# Fitting a nanobody to the β-sheet of NapD

This site on NapD, a chaperone from Pseudomonadota, poses a problem of mixed chemistry. Its strands present valines, an isoleucine and a tyrosine alongside glutamates and histidines, so a binder has to cover greasy surface without stranding polar groups away from water.

Target sequence: MSHEQTEDEGYIGCIVGAVVQLKPDTATETGQQLAACAGVEIHGEDEQSRLVITMEAATSKAALKLTEQIQNMDGVLSVTPVYQHCEENQQQDQQGGWKWR

Starting nanobody: QVQLVESGGGLVQPGGSLRLSCAASGSDFISLIRGWYRQAPGKQRELVAHITSLGSTRYADSVKGRFTISRDNAKNTVYLQMNSLKPEDTAVYYCNEKSFKVDLGPPIRAEEYDSWGQGTQVTVSS

Folding the sequences together gives this model.
Amino acid sequence: MSHEQTEDEGYIGCIVGAVVQLKPDTATETGQQLAACAGVEIHGEDEQSRLVITMEAATSKAALKLTEQIQNMDGVLSVTPVYQHCEENQQQDQQGGWKWR
Amino acid sequence: QVQLVESGGGLVQPGGSLRLSCAASGSDFISLIRGWYRQAPGKQRELVAHITSLGSTRYADSVKGRFTISRDNAKNTVYLQMNSLKPEDTAVYYCNEKSFKVDLGPPIRAEEYDSWGQGTQVTVSS
């Protein structure tokens, strides 16, 4: 079980934007629980109890786990990812040869 | 659309300091990452520092300990405090923001944006 945990060297992290549909009758309580989650920020809510959130995690795997945790919260009906930006220490895309540490 | 306005560049002697500002305007956009890139003549553009919406920061190795990125959410402005400047820091500095806008539908849609400022020159020279 060791693990090798990689601390953050070489990874820059992963940010996911998502829309979370809450059950309307418990939306206030559920929204407060969601705002207390590490790595989660709430950016807005509409009149249908949908929240726009961002999730920040050290890796894409951790972001997926956070998404699943949110989907399993009581009072959460759905989580719809709408944006993902992950910068793992692997592939530079359009930015030239700079390496992230 | 997000518009980025940079300020704070200039000429400074080695060892000096400058503070760059990048103010963003635009409604309904969710900022994910805002950062500073720089490009010296004849060189590729490189990341200097970025900050996420939750406040996590990353720095290029060449500026760690000398530059500090910070965010003022009330003013929607990101700053780069540059201390102990060296001639090799001479470049045009660009603000960048990765953001998205969500239409809650139906159907739910998002549009991604990668926005750049016009750049501000920083020159470190005796």

Nothing here has been measured; all structures and effects on binding are model predictions. Numbering runs sequentially along each chain rather than by antibody convention. Each mutant is compared with its parent sequence, the best design so far.

## 1. I108G, E112D

Assuming the binder acquires I108G and E112D, the complex is predicted to be less stable. In CDR3, glycine gives up isoleucine's contact with target Val19, plausibly the costly part, while aspartate still reaches target Tyr83. The binder also shifts. The parent sequence stays.

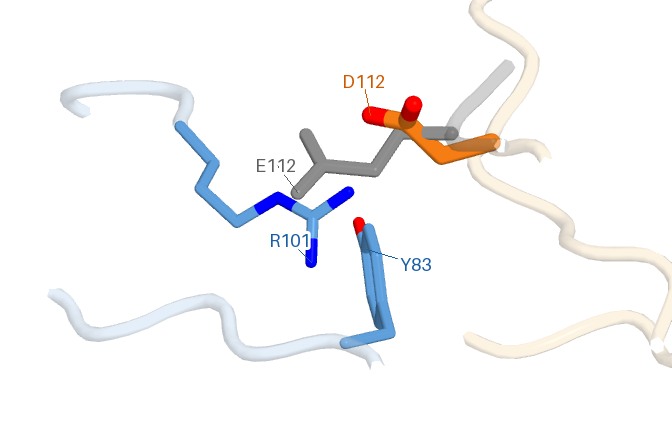
E112D beside target Tyr83, with the old side chain gray, the new one orange and target residues blue. Dashes in these pictures mark polar contacts in a single prediction; only those that persist from model to model count as bonds in the text.

## 2. D28T, T52S

Predicted binding with D28T and T52S improves. Position 28 makes no lasting contact. In CDR2, Ser52 keeps the hydrogen bond to target Glu56 and trades target Ile15 for Ile12. The binder resettles, and its Thr57 gains a backbone hydrogen bond with target Tyr11, which may explain the benefit. Both mutations carry forward.

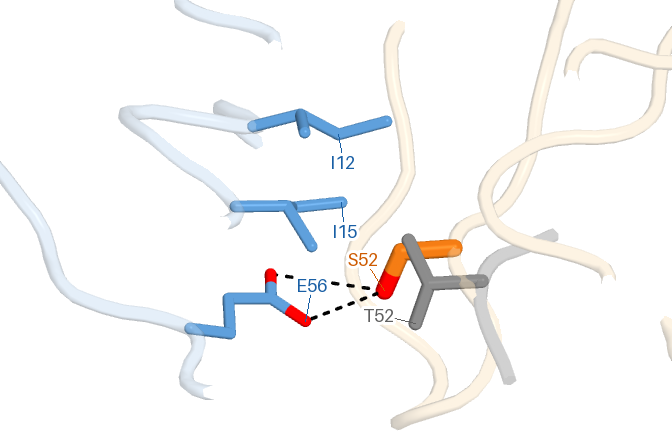
T52S with target Ile12, Ile15 and Glu56.

## 3. I33L, S56F, K98P, E112T

Following I33L, S56F, K98P and E112T, the nanobody is expected to bind far more weakly. Its positions 33 and 98 both leave target His85, and the shifted complex lacks the bonds from binder position 56 to target Glu56 and binder Thr57 to target Tyr11. Any of these losses could matter.

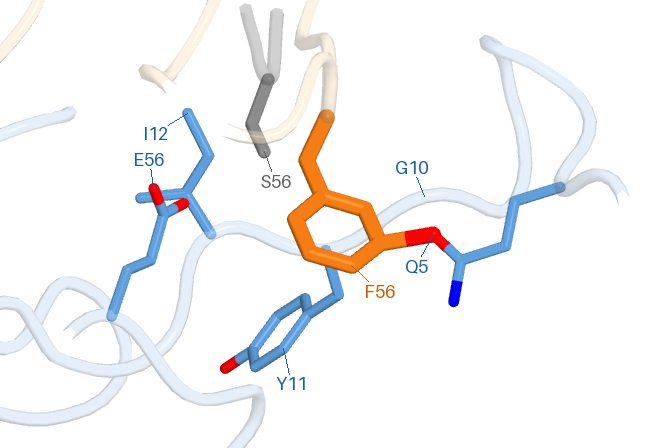
S56F near target Gly10, Tyr11, Ile12 and Glu56.

## 4. S56Q, R58F

The thing to know about S56Q with R58F is that it weakens the modelled interaction. CDR2 loses a hydrogen bond to target Glu56 and a salt bridge to target Glu87. Laying phenylalanine against target Tyr11 apparently does not repay that.

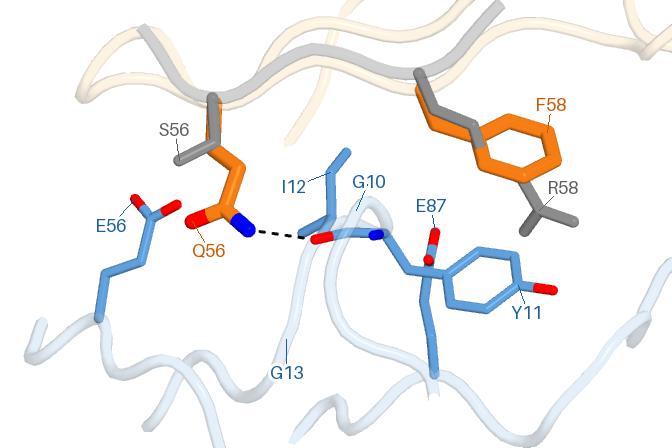
R58F and S56Q with target Tyr11, Ile12, Glu56 and Glu87.

## 5. L32V, I33L, R34M, L54F

Basically, L32V, I33L, R34M and L54F push predicted binding upward. Binder Phe54 extends onto target Val40, Thr54 and Met55. In CDR1, Val32 picks up target Ile15 as Leu33 releases it, and Met34 has no stable contact. The added packing may outweigh a lost hydrogen bond to target Glu41. All four enter the parent sequence.

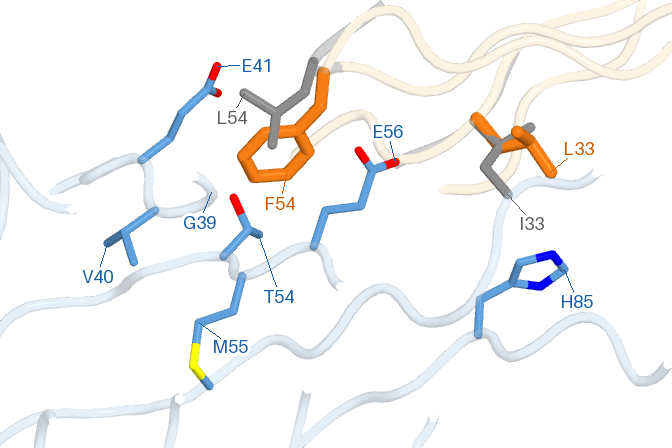
L54F and I33L with target Val40, Thr54, Met55 and His85.

## 6. F54D, S56F, F100Y, V102F

With F54D, S56F, F100Y and V102F, the mutant's computed grip is far looser. Binder Asp54 puts a carboxylate beside target Glu41 and Glu56, making repulsion a likely contributor. Binder Phe56 also forfeits serine's hydrogen bond, and wider contacts at position 102 do not rescue the set.

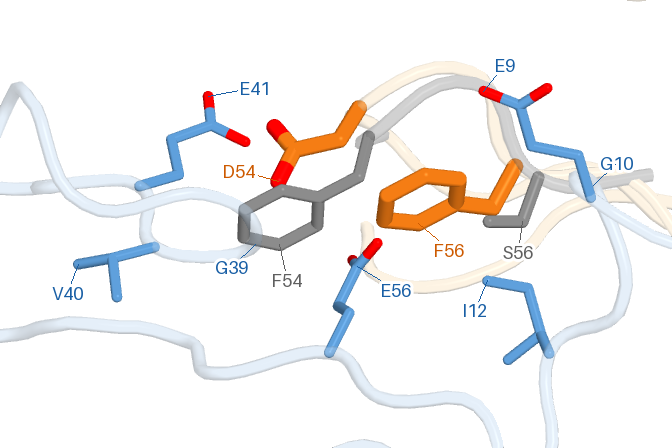
F54D and S56F near target Glu41 and Glu56.

## 7. R58A, F100I, L104Q, A110L

If the binder takes on R58A, F100I, L104Q and A110L, the modelled complex is far less stable. No reliable arrangement emerges, so the new contacts are unknown. The mutations remove the arginine that pairs with target Glu87 and alter CDR3 side chains that cover the sheet.

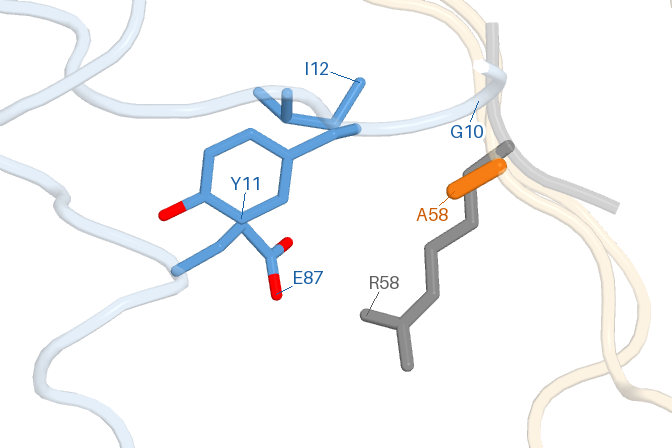
R58A with target Ile12 and Glu87.

## 8. S53Y, F54L

Binding with S53Y and F54L is predicted to improve. Binder Tyr53 lies against target Glu41 and His43, where serine only grazed the glutamate. The restored Leu54 covers less surface but makes a backbone hydrogen bond to target Glu56, while binder Ser56 loses its bond there. A ring may serve better at 53 than at 54, though neither mutation is isolated. Both are kept.

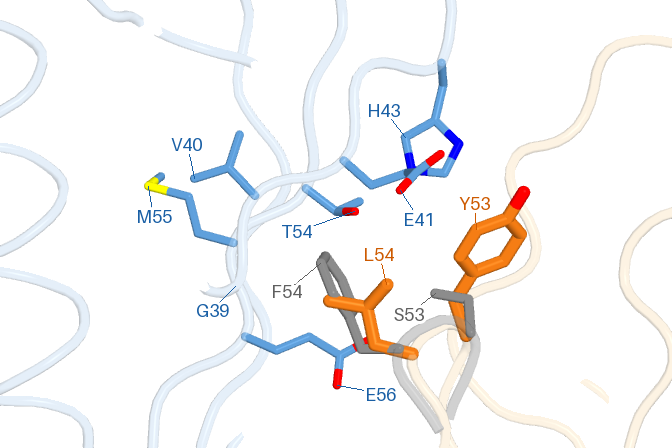
F54L and S53Y with target Glu41, His43 and Glu56.

## 9. I30E, L54N, A110V, E112V

After I30E, L54N, A110V and E112V, the nanobody is expected to bind much more weakly. Its Glu30 and Asn54 hydrogen-bond to target His43 and Glu56 respectively. Both replace hydrocarbon, and stripping water from them may cost more than those bonds return.

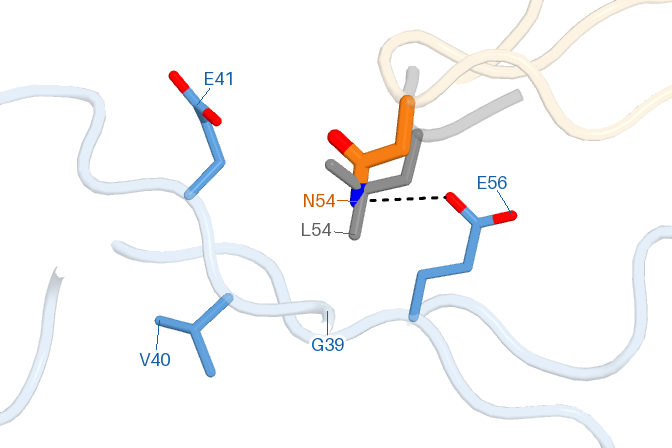
L54N near target Gly39, Glu41 and Glu56.

## 10. I30V, S56H, E112H, D114A

Together, I30V, S56H, E112H and D114A leave the predicted interaction about the same. The new histidines hydrogen-bond to target Glu56 and the backbone of target Val82, while the shorter Val30 no longer reaches target Val52. Gains and losses may cancel, and the parent sequence stays.

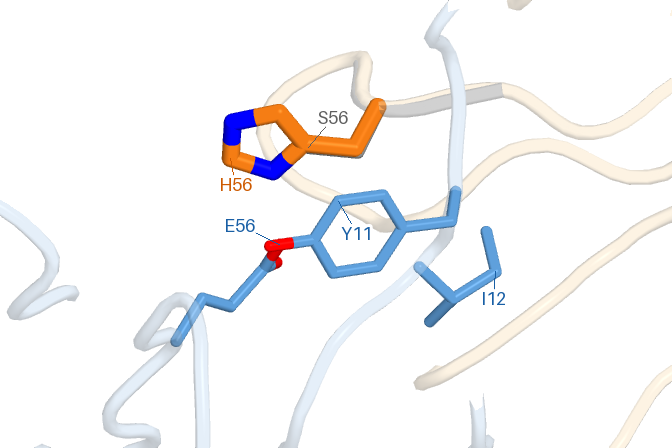
S56H with target Tyr11, Ile12 and Glu56.

## 11. I30E, S52R, R58L, L104N

I30E, S52R, R58L and L104N push computed binding sharply downward. CDR2 loses serine's hydrogen bond to target Glu56 and the salt bridge to target Glu87. Binder Asn104 merely brushes target Arg50, where leucine packed and made a backbone bond. The binder shifts, perhaps to accommodate its bulky Arg52.

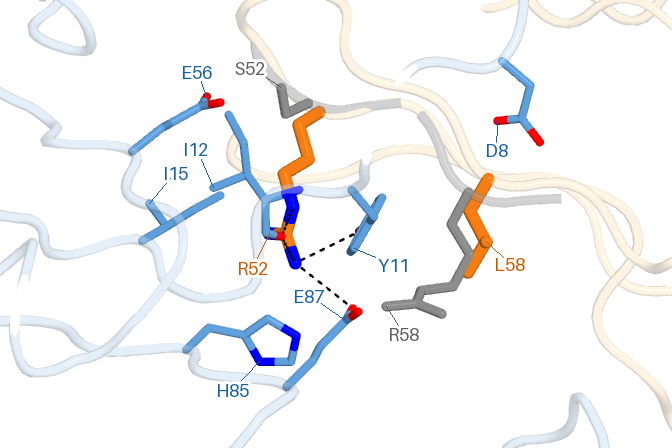
S52R and R58L with target Ile15, Glu56 and Glu87.

## 12. I30T, L54A, F100W, D114E

With I30T, L54A, F100W and D114E, the predicted grip is much looser. Binder Ala54 scarcely reaches the target, and binder Trp100 trades target Thr54 and Tyr83 for Val52 and Val82. The larger ring may displace CDR3, whose backbone bond to target Arg50 disappears.

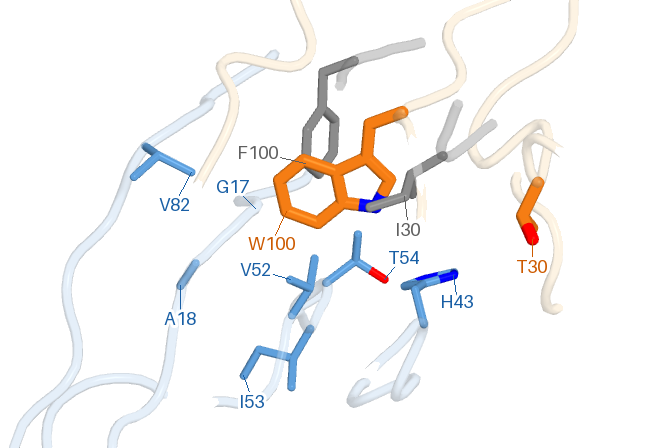
F100W and I30T with target Gly17, His43, Val52 and Val82.

## 13. V32L, T57W

Assuming the binder acquires V32L and T57W, the computed complex is far less stable. Its Leu32 loses target Ile15, and its Lys98 leaves target His85. Binder Trp57 keeps the backbone bond and adds contact with target Glu9 and Gly10. These modest changes do not readily explain so large a drop.

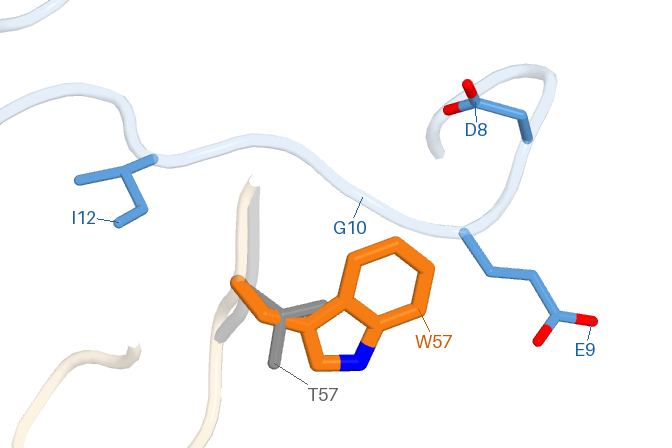
T57W beside target Glu9 and Gly10.

## 14. L54K, V102F

Modelled binding with L54K and V102F worsens. Yet binder Lys54 gains a salt bridge to target Glu41, and binder Phe102 spreads across the sheet. Binder Ile30 does lose target Val52, possibly through crowding, but the contacts give no clear explanation.

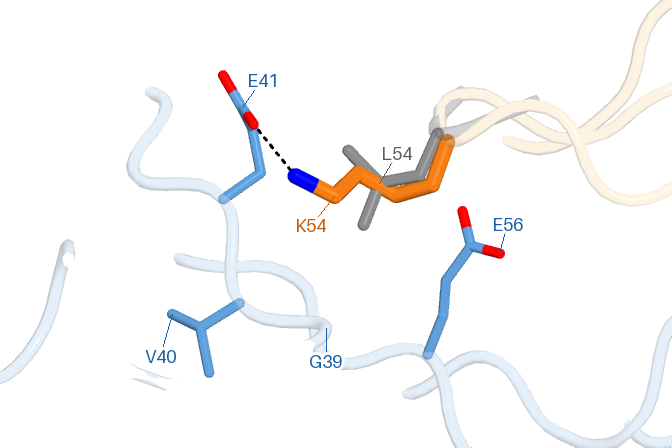
L54K with target Glu41 and Glu56.

## 15. L54R, F100S

Following L54R and F100S, the nanobody is predicted to bind far more weakly. Arginine pairs with target Glu41, but serine, though hydrogen-bonded to target Tyr83, abandons target Gly17 and Thr54. Losing the ring's coverage seems the likelier cause.

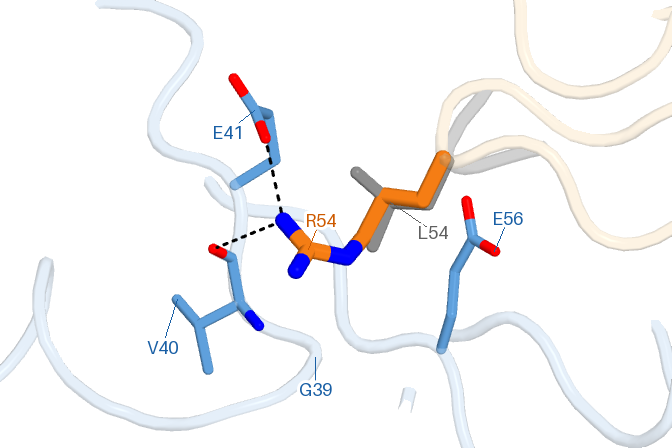
L54R with target Val40, Glu41 and Glu56.

## 16. F100L, A110V

The thing to know about F100L with A110V is that it weakens the computed interaction. Binder Val110 still meets target Val82, whereas binder Leu100 retains only target Tyr83. Hydrophobicity alone seems insufficient here; a flat ring probably fits better over target Gly17, which has no side chain.

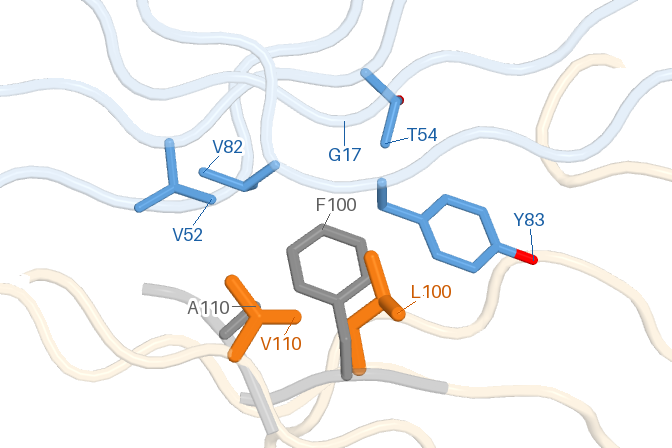
F100L and A110V with target Gly17, Val82 and Tyr83.

## 17. Y53H, R109P

Basically, Y53H and R109P send predicted binding steeply downward. The smaller ring loses target His43, and binder Ile108 comes off target Val19 and Thr80. Binder Arg109 hardly contacted the target, so proline may act by reshaping CDR3.

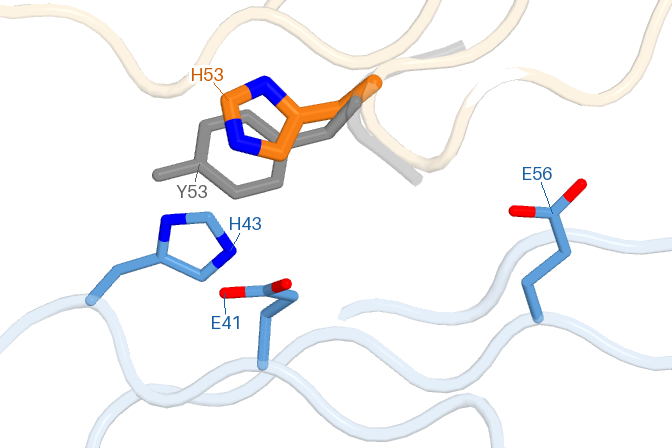
Y53H beside target Glu41 and His43.

## 18. L33F, L54Y, S56E, T57A

With L33F, L54Y, S56E and T57A, the modelled grip is far looser. Binder Tyr54 gains hydrogen bonds, but the backbone pairing with target Tyr11 is lost, as are contacts made by binder Ile30, Lys98 and Ile108. The new glutamate may also be unwelcome in this acidic neighbourhood.

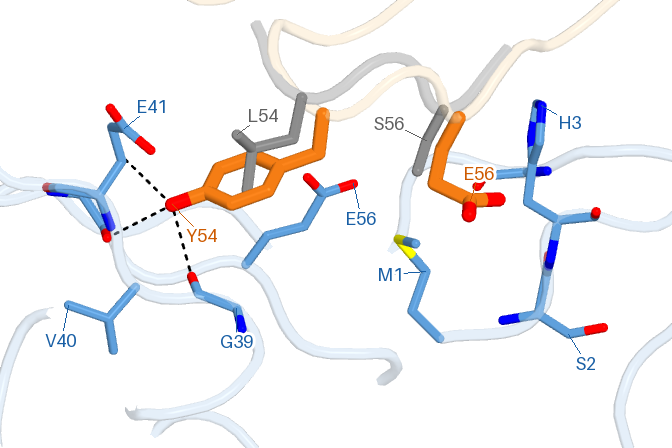
L54Y and S56E with target Gly39, Glu41, Thr54 and Glu56.

## 19. V32D, F100P

Given V32D and F100P, the complex is expected to be much less stable. Aspartate sets a charge against nonpolar target Ile15 and loses target Tyr83, while proline leaves target Gly17 and Thr54. Both plausibly damage the hydrophobic centre of the interface.

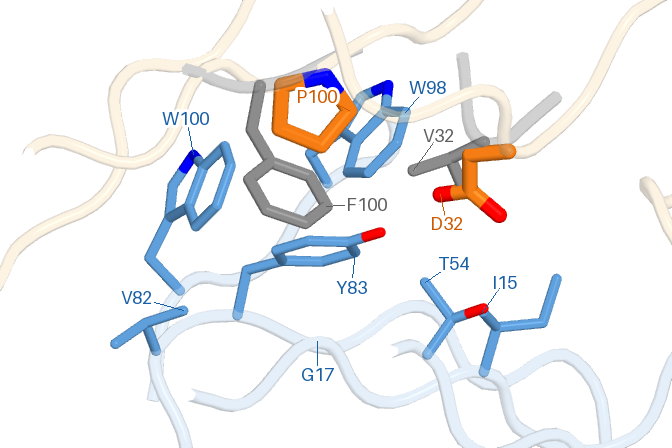
F100P and V32D with target Ile15, Gly17, Thr54 and Tyr83.

## The best design

Mutant 8 is the best overall, with far better predicted binding than the start and a confidently modelled interface. It carries D28T, L32V, I33L, R34M, T52S and S53Y.

Final sequence: QVQLVESGGGLVQPGGSLRLSCAASGSTFISVLMGWYRQAPGKQRELVAHISYLGSTRYADSVKGRFTISRDNAKNTVYLQMNSLKPEDTAVYYCNEKSFKVDLGPPIRAEEYDSWGQGTQVTVSS

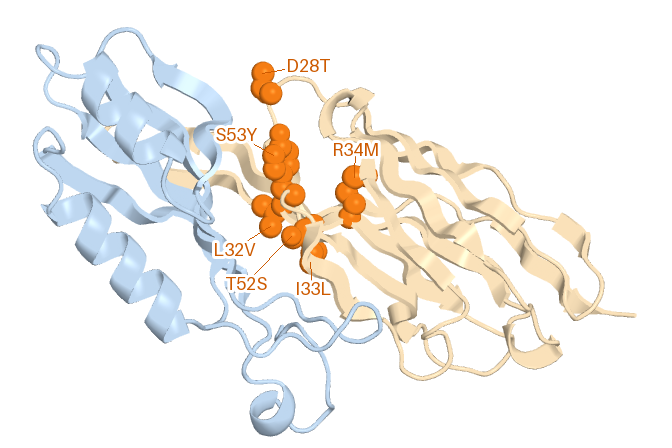
The final complex, with the target pale blue, the binder pale orange and side chains that differ from the start as orange spheres.

## What this target wants

Mutations always come in groups here, so preferences at single positions are inferences. Over the sheet, the predictions favor nonpolar side chains of the appropriate shape. Binder Phe100 covers target Gly17, Thr54 and Tyr83, and every mutant replacing it fares worse. Around it sit the binder's aliphatic Ile30, Val32, Leu33, Val102, Leu104, Ile108 and Ala110, with its Lys98 against target His85.

In CDR2, they favor a small hydrogen-bonding Ser52 for target Glu56, Tyr53 against target Glu41 and His43, and leucine or phenylalanine at 54. They also favor keeping binder Thr57's backbone bond with target Tyr11 and binder Arg58's salt bridge to target Glu87.

They disfavor acidic residues at binder positions 30, 32 and 54, polar replacements for Leu104, and new prolines in CDR3. Extra polar bonds are no guarantee: mutants that pair a positive charge at 54 with target Glu41 still lose predicted binding.